Interviewer: Which residue stands out at this site?

Designer: A loop tyrosine, flanked by a glycine and an arginine. It belongs to our target, a helix-turn-helix family protein from Bacillaceae.

Interviewer: The target sequence is: MISKRLSELRKKKKWPLQYIADQLNIAKSTYAGYESGYRQPSLEAVKELAQLFETSTDYLLGAADSPEKPDFHTIELTETAMLAHICFTIDGKPLTADDLNQMIAFIRVKREMDSTQPHHQ

The starting binder, an antibody Fv numbered sequentially along each chain, is: VH: QVQLVQSGAEVKKPGASVKVSCKAFGYTFTDYVIHWVRQAPGQGLEWVGWIELEEGGTKYAQKFQGRVTMTRDTSISTAYMELSRLRSDDTAVYYCARVDLDDEYNYLDVWGQGTMVTVSS VL: DIQMTQSPSSVSASVGDRVTIACRASQDNGSDLNWYQQRPGKAPQLLIYATDKLESGVPSRFSGSGSGTDFTLTINSLQPEDFATYYCQQRYNGRFTFGGGTKLEIK

Co-folded model of the target and the binder:
């Protein structure tokens, strides 16, 4: 998993093997071994590679399906795939899926009502 | 001058073990990975597994998992394959061959001469 | 795992013929494919790597091509020394898989 994902990320960036090895201060053969599966990167190397490729350690380790880091400054409540990894709470108690759906429906109705009213102030 | 030289032919009884050696000449041993490939009489090539020579990491074909052990001694540039609980269908020529760790194409560029292992009662 | 299917399993041809050997992978793994030649009683030898690159010392009458799941080895102007068995090979998920081989016989 990590071997294939590293190779895909490097080829998308069009980086030579030597460039990554230099950035990690390791031998080219060591990094090439990570991409080929002959060598396993340490947890620290995985962290450095995630930073270098601007991706998550979860993606490299196969725990996430997207190379993009989640953006928690903006959360789209109607995007079910993104929300599968987030637990919302009120007063320390988790929201159910039904709770969330009702909240969404309420806000959609409120927005519809607001858009038919002149906004002042 | 680059070559892989394997140990001599072996005749074994069912249930025994065999250990084949593969000694490297003319290149830096740990820059390569050693693969083991076998060929039963009149049959095609069958991949057994590989050993990465600096750290000793291995991967085995599923068929051989639990019966094969690959080791190396870097001080004498020698890789070993041990196959246990031998059966008559393990009769084959066993080859070692190398893959360059620095190369992304994963091909076996130099092969040993082969070691015939015969399993008969 | 990937399975590699070679066709034909054997072929008879005359000196000077053009011969094409096919290798099909069971799925596209994004990898190049390698070819090996094994003469009777000898160890296999690398012939073509990275789909289309000739190993040092291999005559230019050999060529490789293909992508995805379909790959070919072509021998132009077959010579008597080309009598051998040919194997394709790929790497997938850290494992090597060989095709079943194609035995080339000279008529």
């Amino acid at each position: 998993m990590i071997s294939k994902r590293l190779s895909e990320l490097r080829k998308k960036k069009k980086w030579p093997l030597q460039y990554i090895a230099d950035q990690l201060n390791i031998a080219k053969s060591t990094y090439a071994g990570y991409e080929s599966g002959y060598r396993q990167p340490s947890l620290e190397a995985v962290k450095e590679l995630a930073q270098l490729f601007e991706t998550s350690t979860d993606y490299l380790l196969g725990a996430a399906d997207s190379p993009e880091k989640p953006d928690f400054h903006t959360i789209e409540l109607t995007e079910t795939a993104m929300l599968a990894h987030i637990c919302f709470t009120i007063d320390g108690k988790p929201l159910t899926a039904d709770d969330l759906n009702q909240m969404i429906a309420f806000i959609r109705v409120k927005r519809e009502m607001d858009s038919t009213q002149p906004h002042h102030q | 001058q680059v070559q892989l030289v394997q140990s001599g032919a072996e005749v074994k009884k069912p249930g025994a073990s065999v250990k084949v050696s593969c000694k490297a000449f003319g290149y830096t041993f740990t820059d390569y990975v050693i693969h083991w490939v076998r060929q039963a009489p009149g049959q095609g090539l069958e991949w057994v597994g590989w050993i990465e020579l600096e750290e000793g990491g291995t991967k085995y074909a599923q068929k051989f998992q639990g019966r094969v052990t690959m080791t190396r001694d870097t001080s004498i540039s020698t890789a070993y394959m041990e196959l246990s609980r031998l059966r008559s269908d393990d009769t084959a020529v066993y080859y070692c061959a190398r893959v360059d760790l620095d190369d992304e194409y994963n091909y076996l560029d130099v092969w040993g001469q082969g070691t015939m292992v015969t399993v008969s009662s | 795992d990937i399975q590699m299917t070679q066709s034909p399993s054997s072929v008879s041809a005359s000196v000077g013929d053009r011969v094409t050997i096919a290798c099909r992978a069971s799925q596209d793994n994004g990898s190049d494919l390698n070819w090996y030649q094994q003469r009777p009683g000898k160890a296999p030898q690398l012939l073509i790597y990275a789909t289309d690159k000739l190993e040092s010392g291999v005559p230019s009458r050999f060529s490789g091509s293909g992508s995805g799941t379909d790959f070919t080895l072509t021998i132009n102007s077959l010579q008597p020394e080309d009598f051998a068995t040919y194997y394709c090979q790929q790497r997938y998920n850290g494992r090597f898989t060989f095709g079943g081989g194609t035995k080339l016989e000279i008529k």

How do they meet?

Designer: Heavy-chain Val33, His35, Trp50, Val99 and Leu101 surround that tyrosine, Tyr38. Heavy-chain Glu52 and Glu54 form salt bridges with target Arg39. Every structure and binding effect we discuss is computed, not measured.

Interviewer: Take that design as the template, meaning the best so far. Would changing heavy-chain glutamate 55 to tryptophan hurt binding?

Designer: No, no real effect is predicted. In CDR-H2, Glu55 only grazes target Arg39, while tryptophan lies against Thr30, Tyr34 and Arg39. The broader contact brings no evident benefit, so glutamate stays.

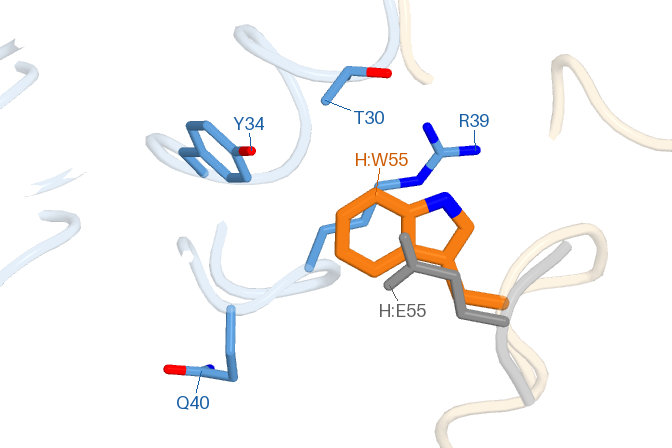
Heavy-chain glutamate 55 (gray) to tryptophan (orange), with target Thr30, Tyr34, Arg39 and Gln40 in blue. Dashes in these pictures mark polar contacts in a single prediction; the description keeps to bonds found in a majority of the models.

Interviewer: Quick check on heavy-chain valine 33 to aspartate: gain, loss, or wash?

Designer: A predicted loss. This CDR-H1 valine rests against target Tyr38. The variant can't be placed reliably, so its contacts are unknown, but burying a charge beside the ring is plausibly costly.

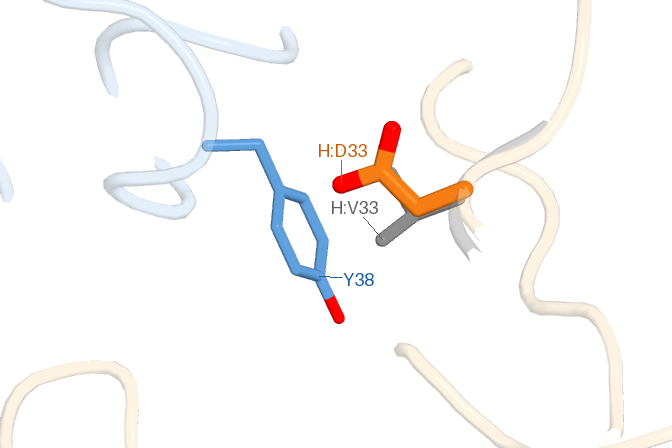
Heavy-chain valine 33 to aspartate, overlaid on the template's pose beside target Tyr38.

Interviewer: Suppose someone changes heavy-chain histidine 35 to phenylalanine. Is that an upgrade?

Designer: No, more of a wash in the predictions. His35, also in CDR-H1, touches target Tyr38 and hydrogen-bonds to it. Phenylalanine cannot make that bond, but the variant's pose is too uncertain to show whether anything compensates. Histidine stays.

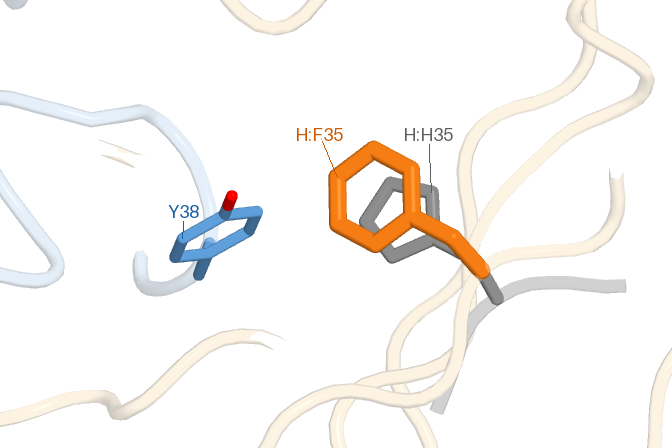
Heavy-chain histidine 35 to phenylalanine, with target Tyr38.

Interviewer: Is light-chain glycine 94 to alanine likely to strengthen binding?

Designer: Yes, that's the prediction. This CDR-L3 glycine has no consistent contact, whereas alanine sits against target Gly37. A glycine leaves its backbone accessible, and the added methyl probably fills space beside it. Ala94 joins the template.

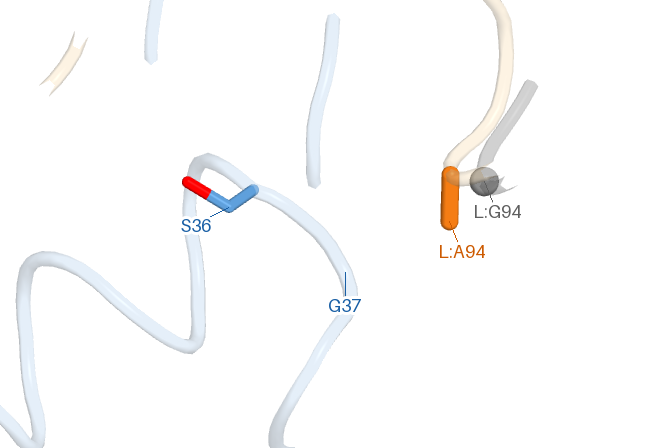
Light-chain glycine 94 to alanine, with target Ser36 and Gly37.

Interviewer: Would light-chain phenylalanine 96 to methionine hurt how the binder sticks?

Designer: No, little effect is expected. Either side chain at this CDR-L3 position just brushes target Tyr38. Around target Ser36, light-chain Arg91 gains contact and a backbone hydrogen bond, while heavy-chain Asn106 loses its hydrogen bond. Those shifts may cancel, and Phe96 remains.

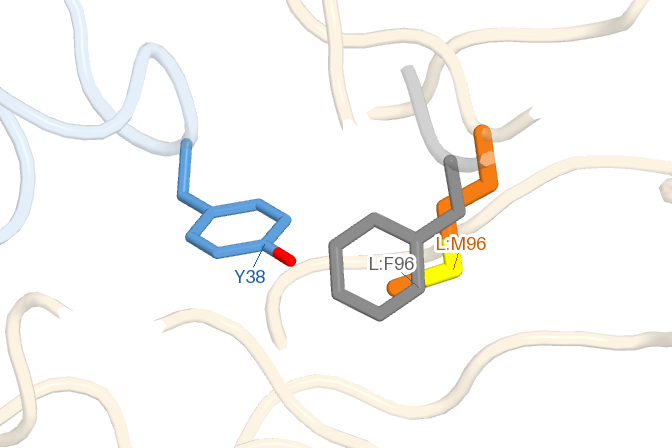
Light-chain phenylalanine 96 to methionine, with target Tyr38.

Interviewer: Heavy-chain aspartate 102 to valine: gain, loss, or wash?

Designer: A wash, as modelled. Asp102, in CDR-H3, touches target Ser29 and hydrogen-bonds to its backbone. Valine gives up that bond and nestles against Lys28, Ser29 and Ala32. Heavy-chain Glu104 gains a salt bridge to target Lys11, and the previous trial's exchange at Ser36 recurs, but light-chain Ala94 leaves target Gly37. The trade appears even, so the template stands.

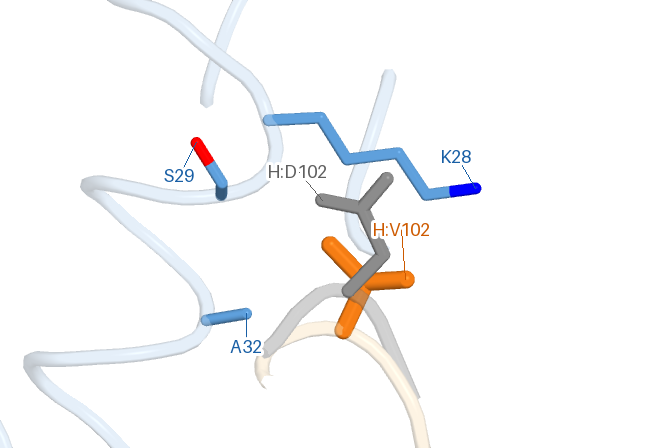
Heavy-chain aspartate 102 to valine, with target Lys28, Ser29 and Ala32.

Interviewer: Suppose it's heavy-chain aspartate 102 to alanine. Would that be an upgrade?

Designer: Yes, a large predicted upgrade, and it enters the template. Alanine keeps contact with target Ser29 without the hydrogen bond. Heavy-chain Glu104 now meets target Leu17, while heavy-chain Asn106 loses its bond to target Tyr38. Valine removes the charge too, so that alone can't explain the gain. My inference is that a small, uncharged side chain fits best against this helix.

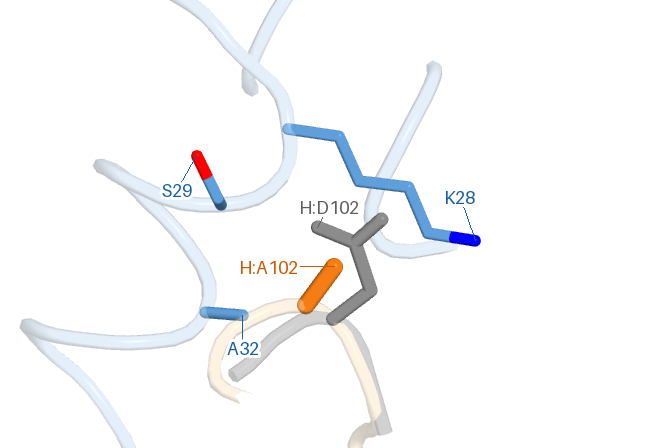
Heavy-chain aspartate 102 to alanine, with target Lys28, Ser29 and Ala32.

Interviewer: On this template, is heavy-chain glutamate 55 to tryptophan likely to strengthen binding?

Designer: No, it's predicted to be neutral. Glu55 now leans on target Arg39. Tryptophan does likewise and also reaches Thr30, but again the extra surface seems to add little. It isn't kept.

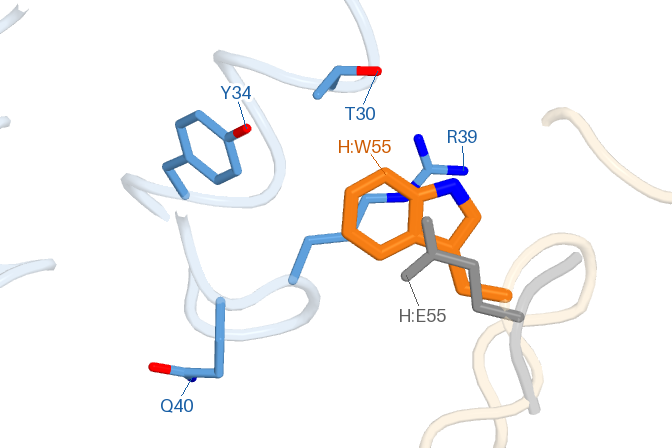
Heavy-chain glutamate 55 to tryptophan, with target Thr30, Tyr34, Arg39 and Gln40.

Interviewer: Would heavy-chain aspartate 103 to isoleucine hurt?

Designer: Yes, it's predicted to hurt. Aspartate skims target Leu17 and Ser36, and isoleucine only skims Leu17 and Ala32. Meanwhile heavy-chain Glu55, Ala102 and Glu104 lose their packing against target Arg39, Ser29 and Leu17, respectively. The branched, nonpolar side chain may unsettle CDR-H3, so the damage looks indirect.

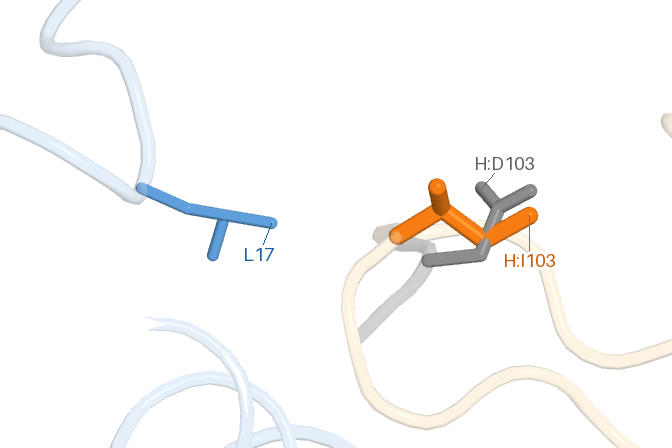
Heavy-chain aspartate 103 to isoleucine, with target Leu17.

Interviewer: Quick check on heavy-chain glutamate 55 to aspartate: gain, loss, or wash?

Designer: A computed wash. The shorter acid loses touch with target Arg39 and finds no lasting partner, which suggests that contact is worth little in this template. Glu55 stays.

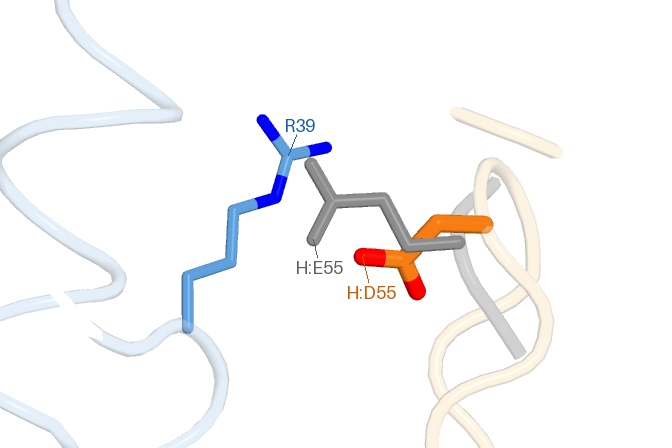
Heavy-chain glutamate 55 to aspartate, with target Arg39.

Interviewer: Suppose someone changes heavy-chain glutamate 52 to aspartate. An upgrade?

Designer: Yes, a predicted upgrade, and it's carried forward. Either acid at this CDR-H2 position forms a salt bridge with target Arg39, but with aspartate, heavy-chain Glu55 forms one too. The shorter side chain may let the acids gather more closely around the arginine. That apparently outweighs heavy-chain Glu104 leaving target Leu17 and heavy-chain Asn106 losing a hydrogen bond to target Ser36.

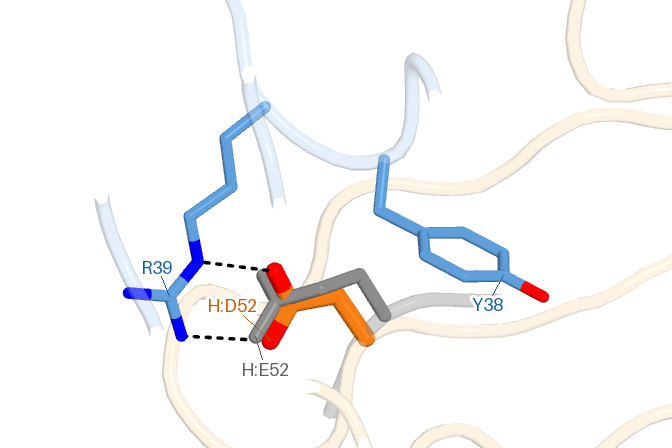
Heavy-chain glutamate 52 to aspartate, with target Tyr38 and Arg39.

Interviewer: Is heavy-chain leucine 101 to aspartate likely to strengthen binding?

Designer: No, it's predicted to weaken it greatly. This CDR-H3 leucine fits against target Ser29, Tyr38 and Arg39. Aspartate trades all that for a salt bridge to Arg39, while heavy-chain Glu54 loses its own. New contacts from heavy-chain Trp50 to target Gly37 and heavy-chain Glu104 to target Leu17 don't compensate. The position seems to need nonpolar bulk.

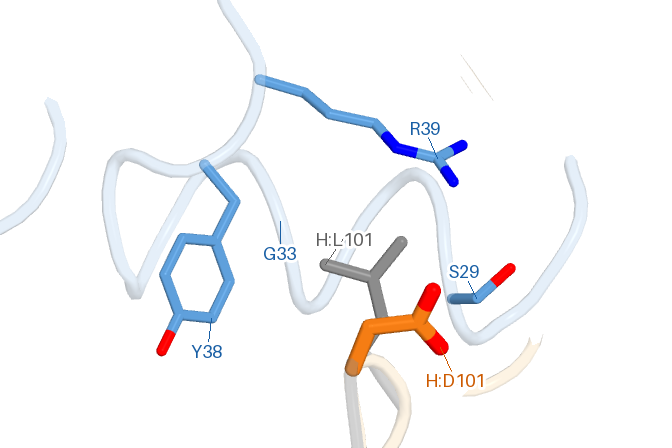
Heavy-chain leucine 101 to aspartate, with target Ser29, Gly33, Tyr38 and Arg39.

Interviewer: Would heavy-chain histidine 35 to tryptophan hurt binding?

Designer: Yes, it's expected to. Tryptophan keeps a hydrogen bond to target Tyr38 but loses histidine's snug contact, perhaps because the larger ring fits poorly. That is despite gains elsewhere: heavy-chain Asn106 bonds to that tyrosine, light-chain Phe96 settles against it, and heavy-chain Glu104 reaches target Leu17.

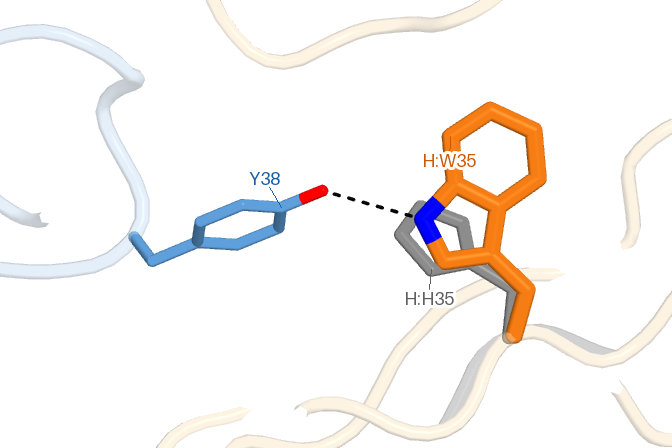
Heavy-chain histidine 35 to tryptophan, with target Tyr38.

Interviewer: With Asp52 in the template, heavy-chain glutamate 55 to tryptophan: gain, loss, or wash?

Designer: A predicted loss. Tryptophan still touches target Arg39, and heavy-chain Glu104 picks up target Leu17, but Glu55's salt bridge is gone. The earlier templates have no such bridge to lose, which probably explains why the same change is neutral there.

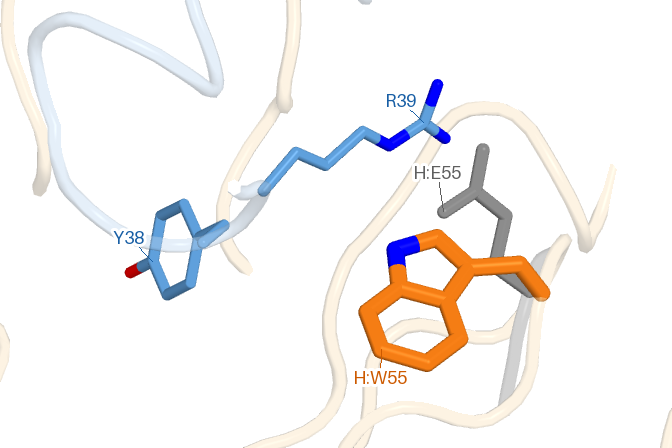
Heavy-chain glutamate 55 to tryptophan, with target Tyr38 and Arg39.

Interviewer: Suppose this template takes heavy-chain histidine 35 to phenylalanine. Would that be an upgrade?

Designer: No, a predicted downgrade. Phenylalanine stays against target Tyr38 but drops the hydrogen bond. Heavy-chain Asn106 gains bonds to target Ser36 and Tyr38, and heavy-chain Glu104 meets target Leu17, without making up the difference. Histidine's bond may matter more in this template than at the start, though the earlier trial's uncertain pose limits the comparison.

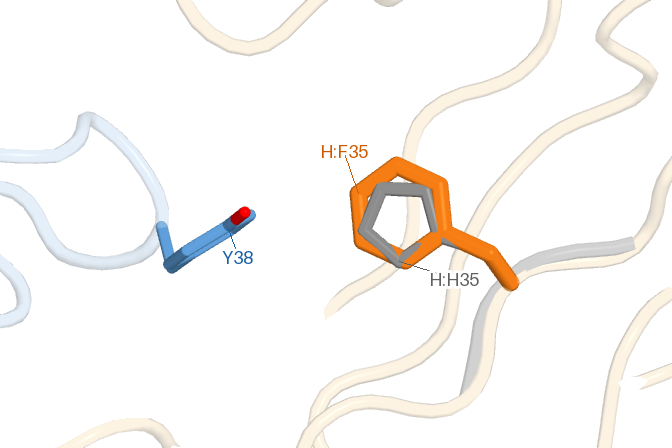
Heavy-chain histidine 35 to phenylalanine, with target Tyr38.

Interviewer: Which design comes out best overall?

Designer: This one: VH: QVQLVQSGAEVKKPGASVKVSCKAFGYTFTDYVIHWVRQAPGQGLEWVGWIDLEEGGTKYAQKFQGRVTMTRDTSISTAYMELSRLRSDDTAVYYCARVDLADEYNYLDVWGQGTMVTVSS VL: DIQMTQSPSSVSASVGDRVTIACRASQDNGSDLNWYQQRPGKAPQLLIYATDKLESGVPSRFSGSGSGTDFTLTINSLQPEDFATYYCQQRYNARFTFGGGTKLEIK

It carries light-chain glycine 94 to alanine, heavy-chain aspartate 102 to alanine and heavy-chain glutamate 52 to aspartate. It is predicted to bind far better than the start, and its interface is modelled with confidence.

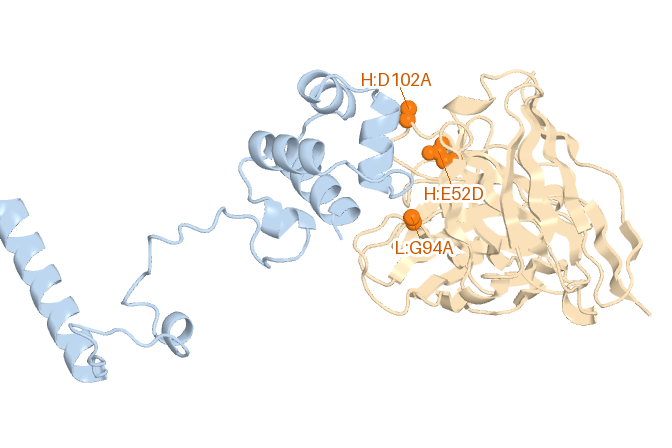
The whole final complex, with the target pale blue, the binder pale orange and the changed side chains as orange spheres.

Interviewer: So what does this target want from a binder?

Designer: The predictions favor a mostly nonpolar cradle for target Tyr38, built from heavy-chain Val33, Trp50, Val99 and Leu101, with His35 supplying both fit and a hydrogen bond. For target Arg39 they favor acids: a short aspartate at heavy-chain 52, alongside Glu54 and Glu55. Alanine suits heavy-chain 102, against target Ser29, and light-chain 94, against target Gly37. Heavy-chain Glu104 pairs with target Arg10 and light-chain Arg91 touches target Ser36, though no trial changes either.

They disfavor aspartate in place of the valine or leucine tested in the cradle, larger rings at heavy-chain 35 in the final setting, and isoleucine at heavy-chain 103. Bulk at heavy-chain 55 brings no predicted gain, and is best avoided once the glutamate there holds a salt bridge.